Mutating an antibody Fv against ferric uptake regulation protein

The target was the ferric uptake regulation protein of a Gammaproteobacteria bacterium.

Target sequence: MIDLVYIAILKANRLRPTTVRLAVLSVMSDYEEGTHFTIEKIFDDLISSGVRKSVGSIYRTLKEFEDSGIVIRHQFDSIGTVYESNTGPDHDHTVCVVCGKIKEFYKPEFDSLRKEVVSESKGRLIKHTQTLYVMCEDCL

Starting design: VH: QVQLKESGPGLVAPSQSLSITCTVSGFSLTDYHVNWIRQPPGKGLEWLGMIFSNGDTFYNSALKSRLSITKDNSKSQVFLKMNSLQTDDTARYYCARSDSRGLGILLFDYWGQGTLVTVSA VL: DIQMTQTTSSLSASLGDRVTISCRASHDVRKYVNWYQQKPDGTLKLLIYYASKLQSGVPSRFSGSGSGTDYSLTISNLEQEDVATYFCQQDRRLPPTFGGGTKLEIK

Structure prediction before any mutation:
């Protein structure tokens, strides 16, 4: 079943609504907010929903979604590559170097400083990432 | 500072056409989508349609045959045209911005003040 | 279409109170619910998105919660400037649809 909202999301992000793009978008849109997923997890979930696409096809789709801003790709030390849906304003992460615990945070002071830097460069902000590698309370 | 402002005719006769202009500032129409929403007096909000940053449109299917949304990126203006007006098209008409990136294409983060349109003989 | 229902159309409370405004969706909207404030002059402002995320510049006394079909907006420590009508909106499916609104007044 093709939901018109997924077609609209793809068109809004300048992507044609191909079968694989709709399938990936549908599966990841059903994840809970803040879910960080691997390519293996979304591949398994697509197979479970009856979608038969190669891992390579899924990887290319995630790359397209990253480039357009539909997903956010993270490369976390000690954990590796994970993705999450882009559902709103940016947030940052802490990652525990011992246990791998990921916590999201947002500080408006960082946002203001980043905007100031971009303004000074006269460029347009496309993407930012910030990760603080910590030893969490449980691992101290 | 992000701003949107609607400018419309105020009073329109039945069976005529409505034209409203949304003038935006503080952002580029090539980076954001613009939506039209209306509110009849004393009633709730109804989404009419949108124009994407790339110029494509989506309309509320109930009104699709009567609606046209266009824009001029260089003038920072979005235009709503609605044909065959009836008295129940009397409403405050708003334009609202939504983000061109991610899943929030129908999240209206900034709104115009709205312009009242009365359809009366 | 997904119908959004705010069963309370009008609510009176005192300054400093905590108030909760409810919104129910006809279908599971997976937390794709946004909340807007409409001031008496008709101006609209985004308060909460994705059920519980606070929009930049909105006071922290506003909060949202919910899942599935049931959602709520809470205003703690009510202030005079909070006199407004509050709308929920789903963006899970096209067309996006709004609740009927809850008008908040100070007694």
């Amino acid at each position: 079943m093709i939901d018109l909202v997924y077609i609209a999301i793809l068109k809004a992000n300048r992507l044609r609504p191909t079968t694989v793009r709709l399938a990936v978008l549908s599966v990841m849109s059903d994840y809970e907010e803040g879910t960080h997923f691997t390519i293996e997890k979304i591949f398994d979930d697509l197979i479970s929903s009856g979608v038969r696409k190669s891992v390579g096809s899924i990887y290319r789709t995630l790359k397209e979604f990253e480039d357009s801003g539909i997903v956010i790709r993270h490369q976390f030390d000690s954990i590796g590559t994970v993705y999450e849906s882009n559902t709103g304003p940016d947030h940052d992460h802490t990652v525990c170097v011992v246990c791998g615990k990921i916590k999201e945070f947002y500080k408006p002071e960082f946002d203001s400083l980043r905007k100031e830097v971009v303004s000074e460069s006269k460029g347009r902000l496309i993407k930012h990432t910030q990760t603080l590698y910590v030893m969490c309370e449980d691992c101290l | 500072q992000v701003q949107l402002k609607e400018s419309g005719p105020g009073l329109v006769a039945p069976s005529q056409s409505l034209s409203i202009t949304c003038t935006v500032s503080g952002f580029s129409l090539t980076d954001y989508h613009v939506n039209w929403i209306r509110q009849p007096p004393g009633k709730g909000l109804e989404w009419l349609g949108m124009i994407f940053s790339n110029g494509d449109t989506f309309y509320n299917s109930a009104l699709k045959s009567r609606l046209s949304i266009t824009k001029d990126n260089s003038k920072s203006q979005v235009f709503l045209k609605m044909n065959s007006l009836q008295t129940d098209d009397t409403a405050r008409y708003y334009c609202a911005r939504s983000d061109s990136r991610g899943l929030g294409i129908l999240l209206f983060d900034y709104w115009g003040q709205g312009t009242l349109v009365t359809v009366s003989a | 279409d997904i119908q959004m229902t705010q069963t309370t159309s009008s609510l009176s409370a005192s300054l400093g109170d905590r108030v909760t405004i409810s919104c129910r969706a006809s279908h599971d909207v997976r937390k794709y619910v946004n909340w807007y404030q409409q001031k008496p002059d008709g101006t609209l402002k985004l308060l909460i998105y994705y059920a519980s995320k606070l929009q930049s510049g909105v006071p922290s006394r506003f909060s949202g919660s919910g899942s599935g079909t049931d959602y709520s907006l809470t205003i703690s420590n009510l202030e005079q400037e909070d006199v407004a009508t509050y709308f929920c909106q789903q963006d899970r499916r096209l067309p996006p649809t709004f609740g009927g609104g809850t008008k908040l007044e100070i007694k």

Nothing was tested at the bench: all structures and effects on binding are computed predictions.

The first round made H:S53->W and L:K53->V (H: and L: mark the binder's heavy and light chains, each numbered sequentially; unprefixed residues are the target's). With both in place, the design was predicted to bind better. The serine had only grazed A12 and R14, whereas tryptophan lay against both and hydrogen-bonded to the backbone of K11 and A12. Valine traded the lysine's salt bridge with E33 for nonpolar contact with P89. Either mutation may have helped by burying more surface, and both were kept.

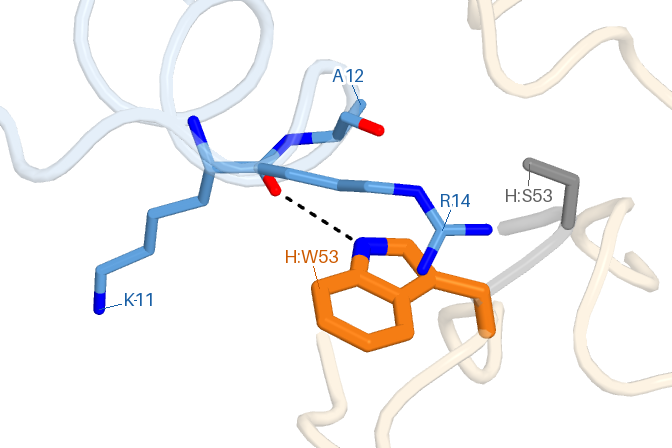
H:S53->W beside K11, A12 and R14, with the old side chain gray, the new one orange and target residues blue. Each close-up shows one of several predicted models, with close polar atoms joined by dashes; the text counts only contacts that most of the models share.

Round two paired H:I105->N with L:Y32->L, a long step backward from the best design so far in predicted binding. The isoleucine had covered A8, I9 and A12, while the tyrosine only brushed T87. The variant could not be placed reliably, but a polar amide would plausibly suit that hydrophobic helix face poorly.

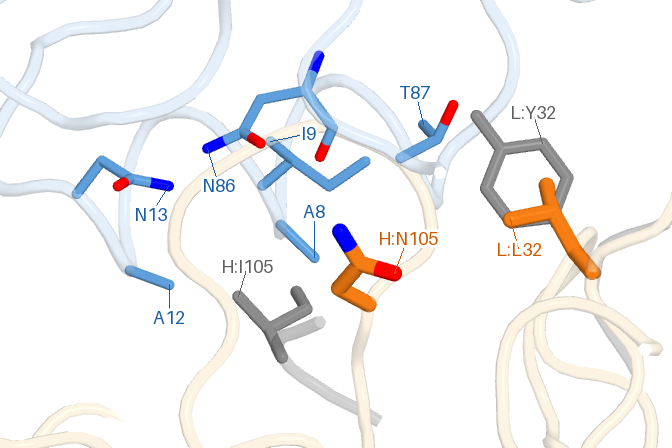
H:I105->N and L:Y32->L laid onto the earlier design's pose, with A8, I9, A12 and T87.

Round three's mutant, H:D56->Q with L:Y49->V, was classed as sharply reducing predicted affinity. The original residues had made only glancing contact with K11 and T87, respectively, and no trustworthy pose emerged, so the contacts do not explain the drop.

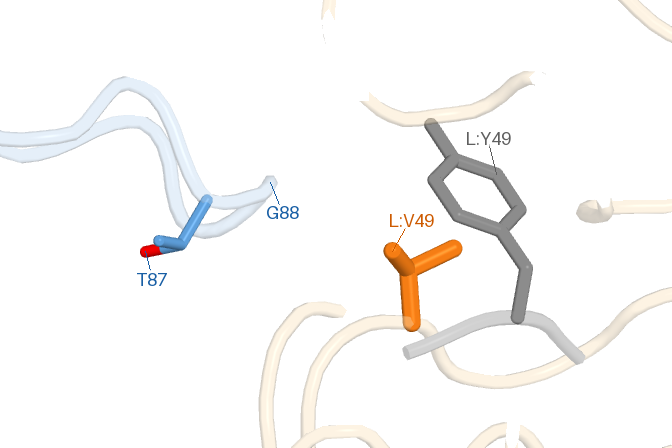
L:Y49->V near T87 and G88.

Round four tried H:W53->I and L:L94->V, and the computed consequence for complex formation was a loss. Isoleucine still touched R14 but gave up the packing against A12 and, lacking tryptophan's ring NH, could donate no side-chain hydrogen bond. Valine kept the leucine's contacts with L4 and V5, which suggests, without proving, that the heavy-chain mutation cost more.

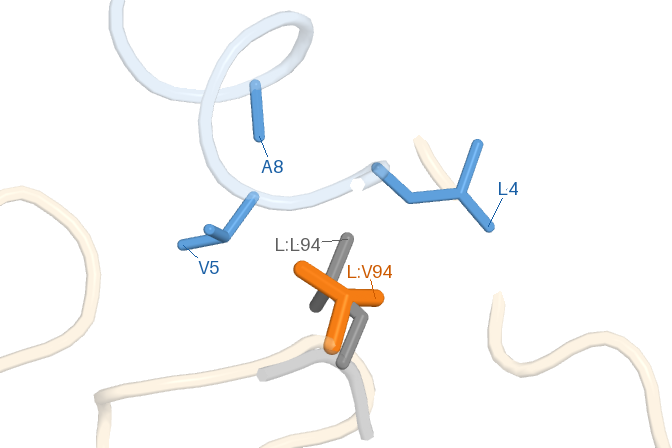
L:L94->V beside L4, V5 and A8.

With H:F52->S and L:Y49->E in round five, the design was expected to bind far worse. The phenylalanine had rested on A8, K11 and A12, a surface serine is probably too small to cover. No dependable pose was found, and a second replacement of L:Y49 left its role open despite its faint contact with T87.

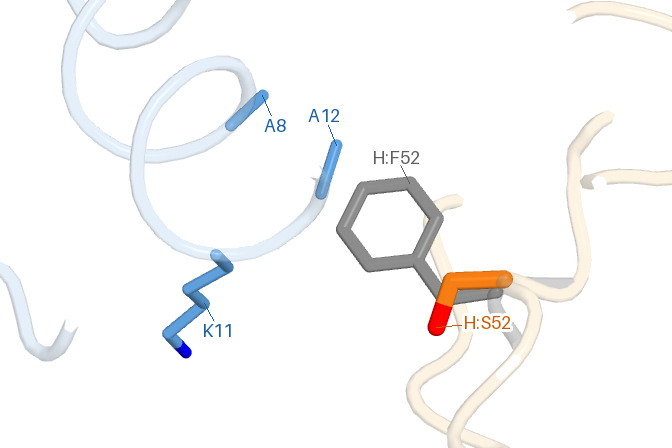
H:F52->S laid onto the earlier design's pose, with A8, K11 and A12.

Round six brought H:S100->F and H:L106->Y, a major setback for modelled binding. The serine had sat just within reach of A12 and N13, and the leucine of V5. Aromatic rings may have crowded the interface or reshaped CDR-H3, though without a reliable structure that is a guess.

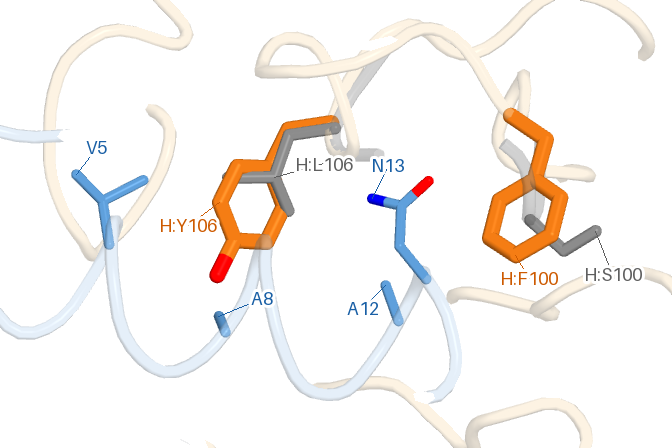
H:S100->F and H:L106->Y laid onto the earlier design's pose, with V5, A8, A12 and N13.

In round seven, H:T30->I with H:F58->L was predicted to be affinity-neutral. H:T30 bonded to R14 through its backbone, which isoleucine could do too. Leucine lost most of the phenylalanine's contact with L4, A8 and K11, suggesting that this ring was dispensable. The round-one design remained the best so far.

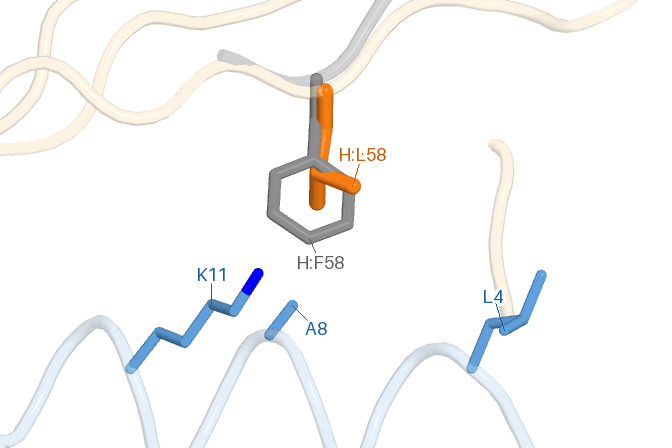
H:F58->L beside L4, A8 and K11.

Round eight introduced H:G104->Y and L:Y32->D, for a computed gain in complex formation. Where glycine had made no lasting contact, tyrosine reached the backbone of G88 with a hydrogen bond. The aspartate lost the old tyrosine's light touch on T87, so the new heavy-chain bond seems the likelier contributor. Both mutations were carried forward.

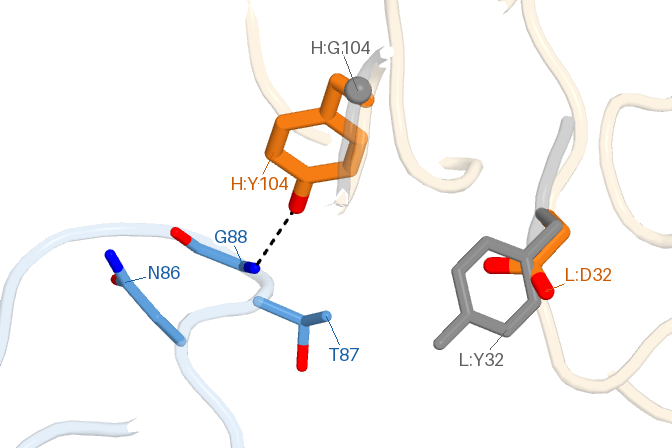
H:G104->Y and L:Y32->D near N86, T87 and G88.

With round nine's L:Y50->L and L:L94->F, the design was predicted to bind much worse. Leucine stayed against E33 but lost the tyrosine's hold on T87 and G88. Phenylalanine added A8 to the existing contacts with L4 and V5, while H:F58 lost contact with K11. Reduced coverage of the target's loop, crowding at its helix, or both could be responsible.

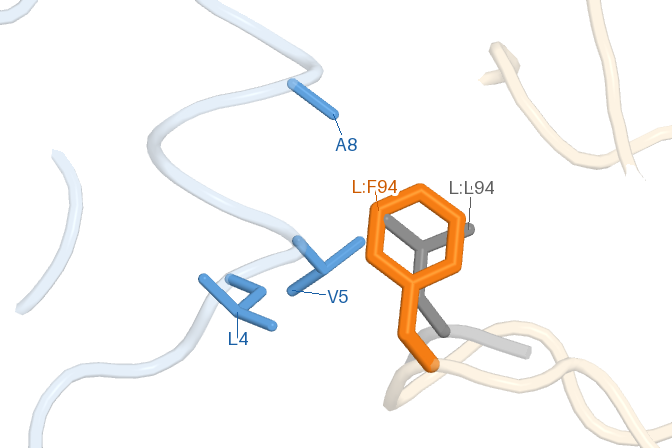
L:L94->F beside L4, V5 and A8.

Round ten combined H:L103->Q with H:I105->N, and in predicted binding fell far behind the best design so far. Glutamine gained hydrogen bonds to S85 and the I70 backbone but left I9. Asparagine kept A12 while losing A8 and I9. The new polar bonds apparently could not compensate for uncovering this hydrophobic patch.

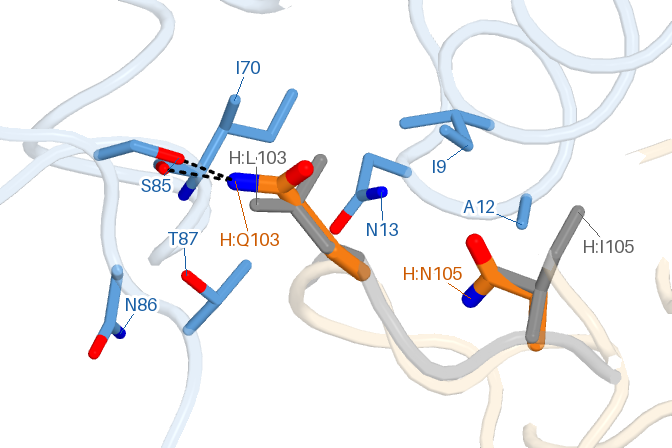
H:L103->Q and H:I105->N with I9, A12, I70, S85 and T87.

Round eleven's mutant, L:V53->I with L:D91->N, came out neutral for modelled affinity. Isoleucine met G88 and P89 just as valine had, and neither aspartate nor asparagine engaged the target consistently. Neither mutation was kept.

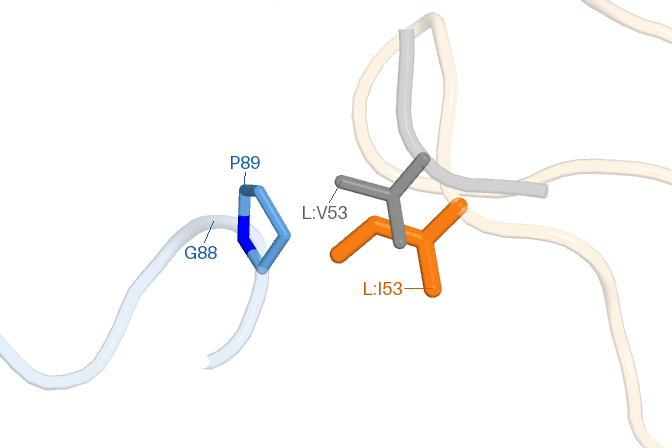
L:V53->I beside G88 and P89.

Round twelve made H:F58->V and L:D32->W, and complex formation was predicted to gain. Valine gave up the phenylalanine's contacts with A8 and K11, while tryptophan settled against T87, which aspartate had not held. Elsewhere, H:H33 replaced H:W53 in bonding to the A12 backbone, and L:R92 regained a hydrogen bond to Y6. The broad ring on T87 may have helped, though the mutations were not tested separately. Both were kept.

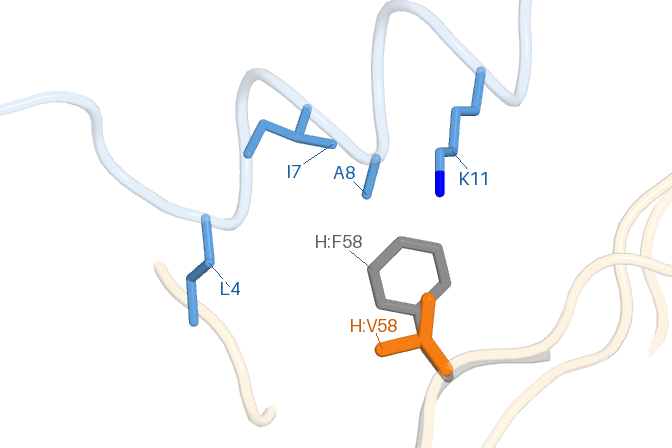
H:F58->V near L4, I7, A8 and K11.

With H:D56->N and L:L94->I in round thirteen, the design was expected to bind far worse. Asparagine removed a negative charge that had been marginally in contact with K11. Isoleucine, which branches closer to the backbone than leucine, kept V5 but lost L4. Charge or shape may have mattered, although these small changes hardly account for so large a drop.

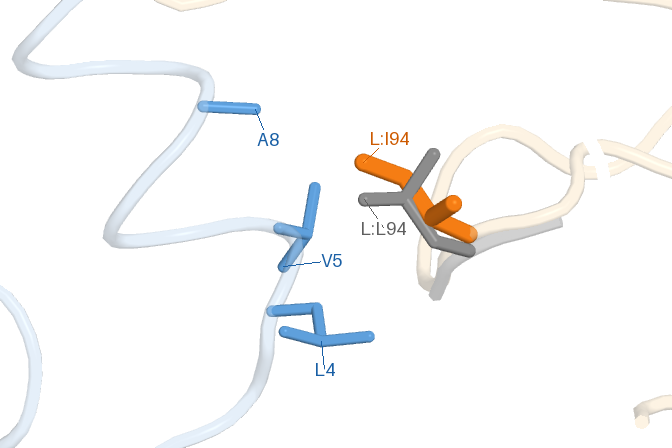
L:L94->I beside L4, V5 and A8.

Round fourteen tried H:G102->P and L:Y50->L, a step backward in computed binding. Proline kept the backbone bond to N13 and added packing against N13, G69 and I70, but lost glycine's backbone bond with S68, consistent with its missing NH. Leucine again gave up the tyrosine's close fit on T87 and G88. These losses may have outweighed the new contacts.

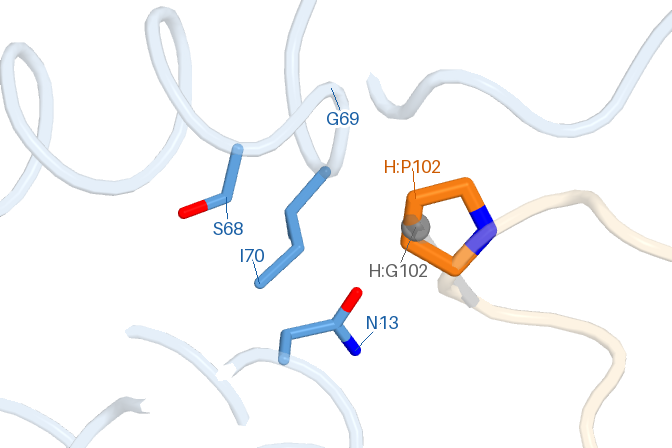
H:G102->P among N13, S68, G69 and I70.

Round fifteen paired H:F52->W with H:Y104->L, and the predicted consequence for complex formation was a large loss. Tryptophan kept A8 and K11 but not A12, and leucine had no hydroxyl to bond with G88. L:W32 and L:Y50 also lost contact with T87 and G88, respectively, suggesting that both sides of the interface suffered.

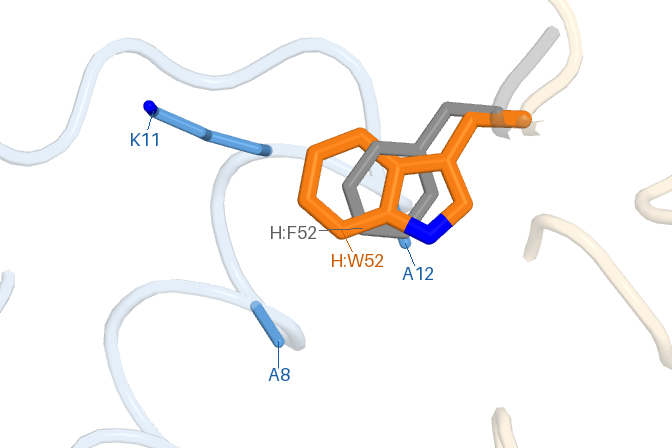
H:F52->W beside A8, K11 and A12.

The best design overall came from round twelve and was predicted to bind far better than the start, with a confidently modelled interface. Its net mutations were H:S53->W, H:F58->V, H:G104->Y, L:Y32->W and L:K53->V.

Final design: VH: QVQLKESGPGLVAPSQSLSITCTVSGFSLTDYHVNWIRQPPGKGLEWLGMIFWNGDTVYNSALKSRLSITKDNSKSQVFLKMNSLQTDDTARYYCARSDSRGLYILLFDYWGQGTLVTVSA VL: DIQMTQTTSSLSASLGDRVTISCRASHDVRKWVNWYQQKPDGTLKLLIYYASVLQSGVPSRFSGSGSGTDYSLTISNLEQEDVATYFCQQDRRLPPTFGGGTKLEIK

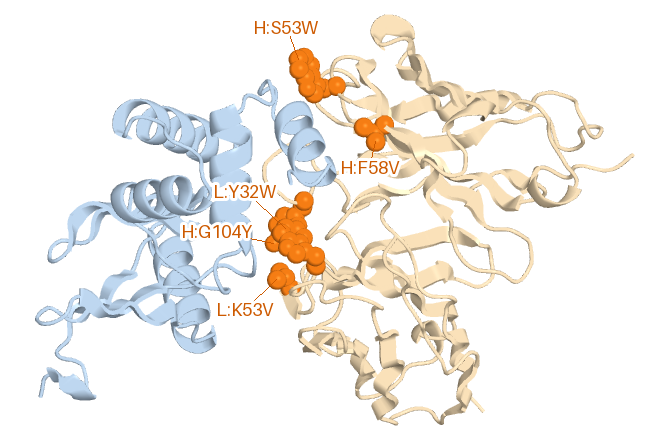
The final complex, with the target pale blue, the binder pale orange and side chains that differ from the start as orange spheres.

The predictions favor hydrophobic cover along the target's helix from L4 to A12: leucine at H:103 and L:94, isoleucine at H:105, phenylalanine at H:52, and at H:53 a tryptophan that both packs and hydrogen-bonds. On the T87 to P89 loop, they favor aromatics at H:104, L:32 and L:50, with valine or isoleucine at L:53. Glycine at H:102 preserves backbone bonds to both N13 and S68, while H:58 tolerates smaller aliphatic residues.

Because mutations came in pairs, individual blame is uncertain. Still, the predictions argue against polar residues on the hydrophobic patch, even ones that add hydrogen bonds, against shrinking the tyrosines on the loop, and against reshaping H:F52 or L:L94. They also favor leaving H:D56, H:S100, H:L106 and L:Y49 alone, since slight contact with the target was no guarantee that a position could change freely.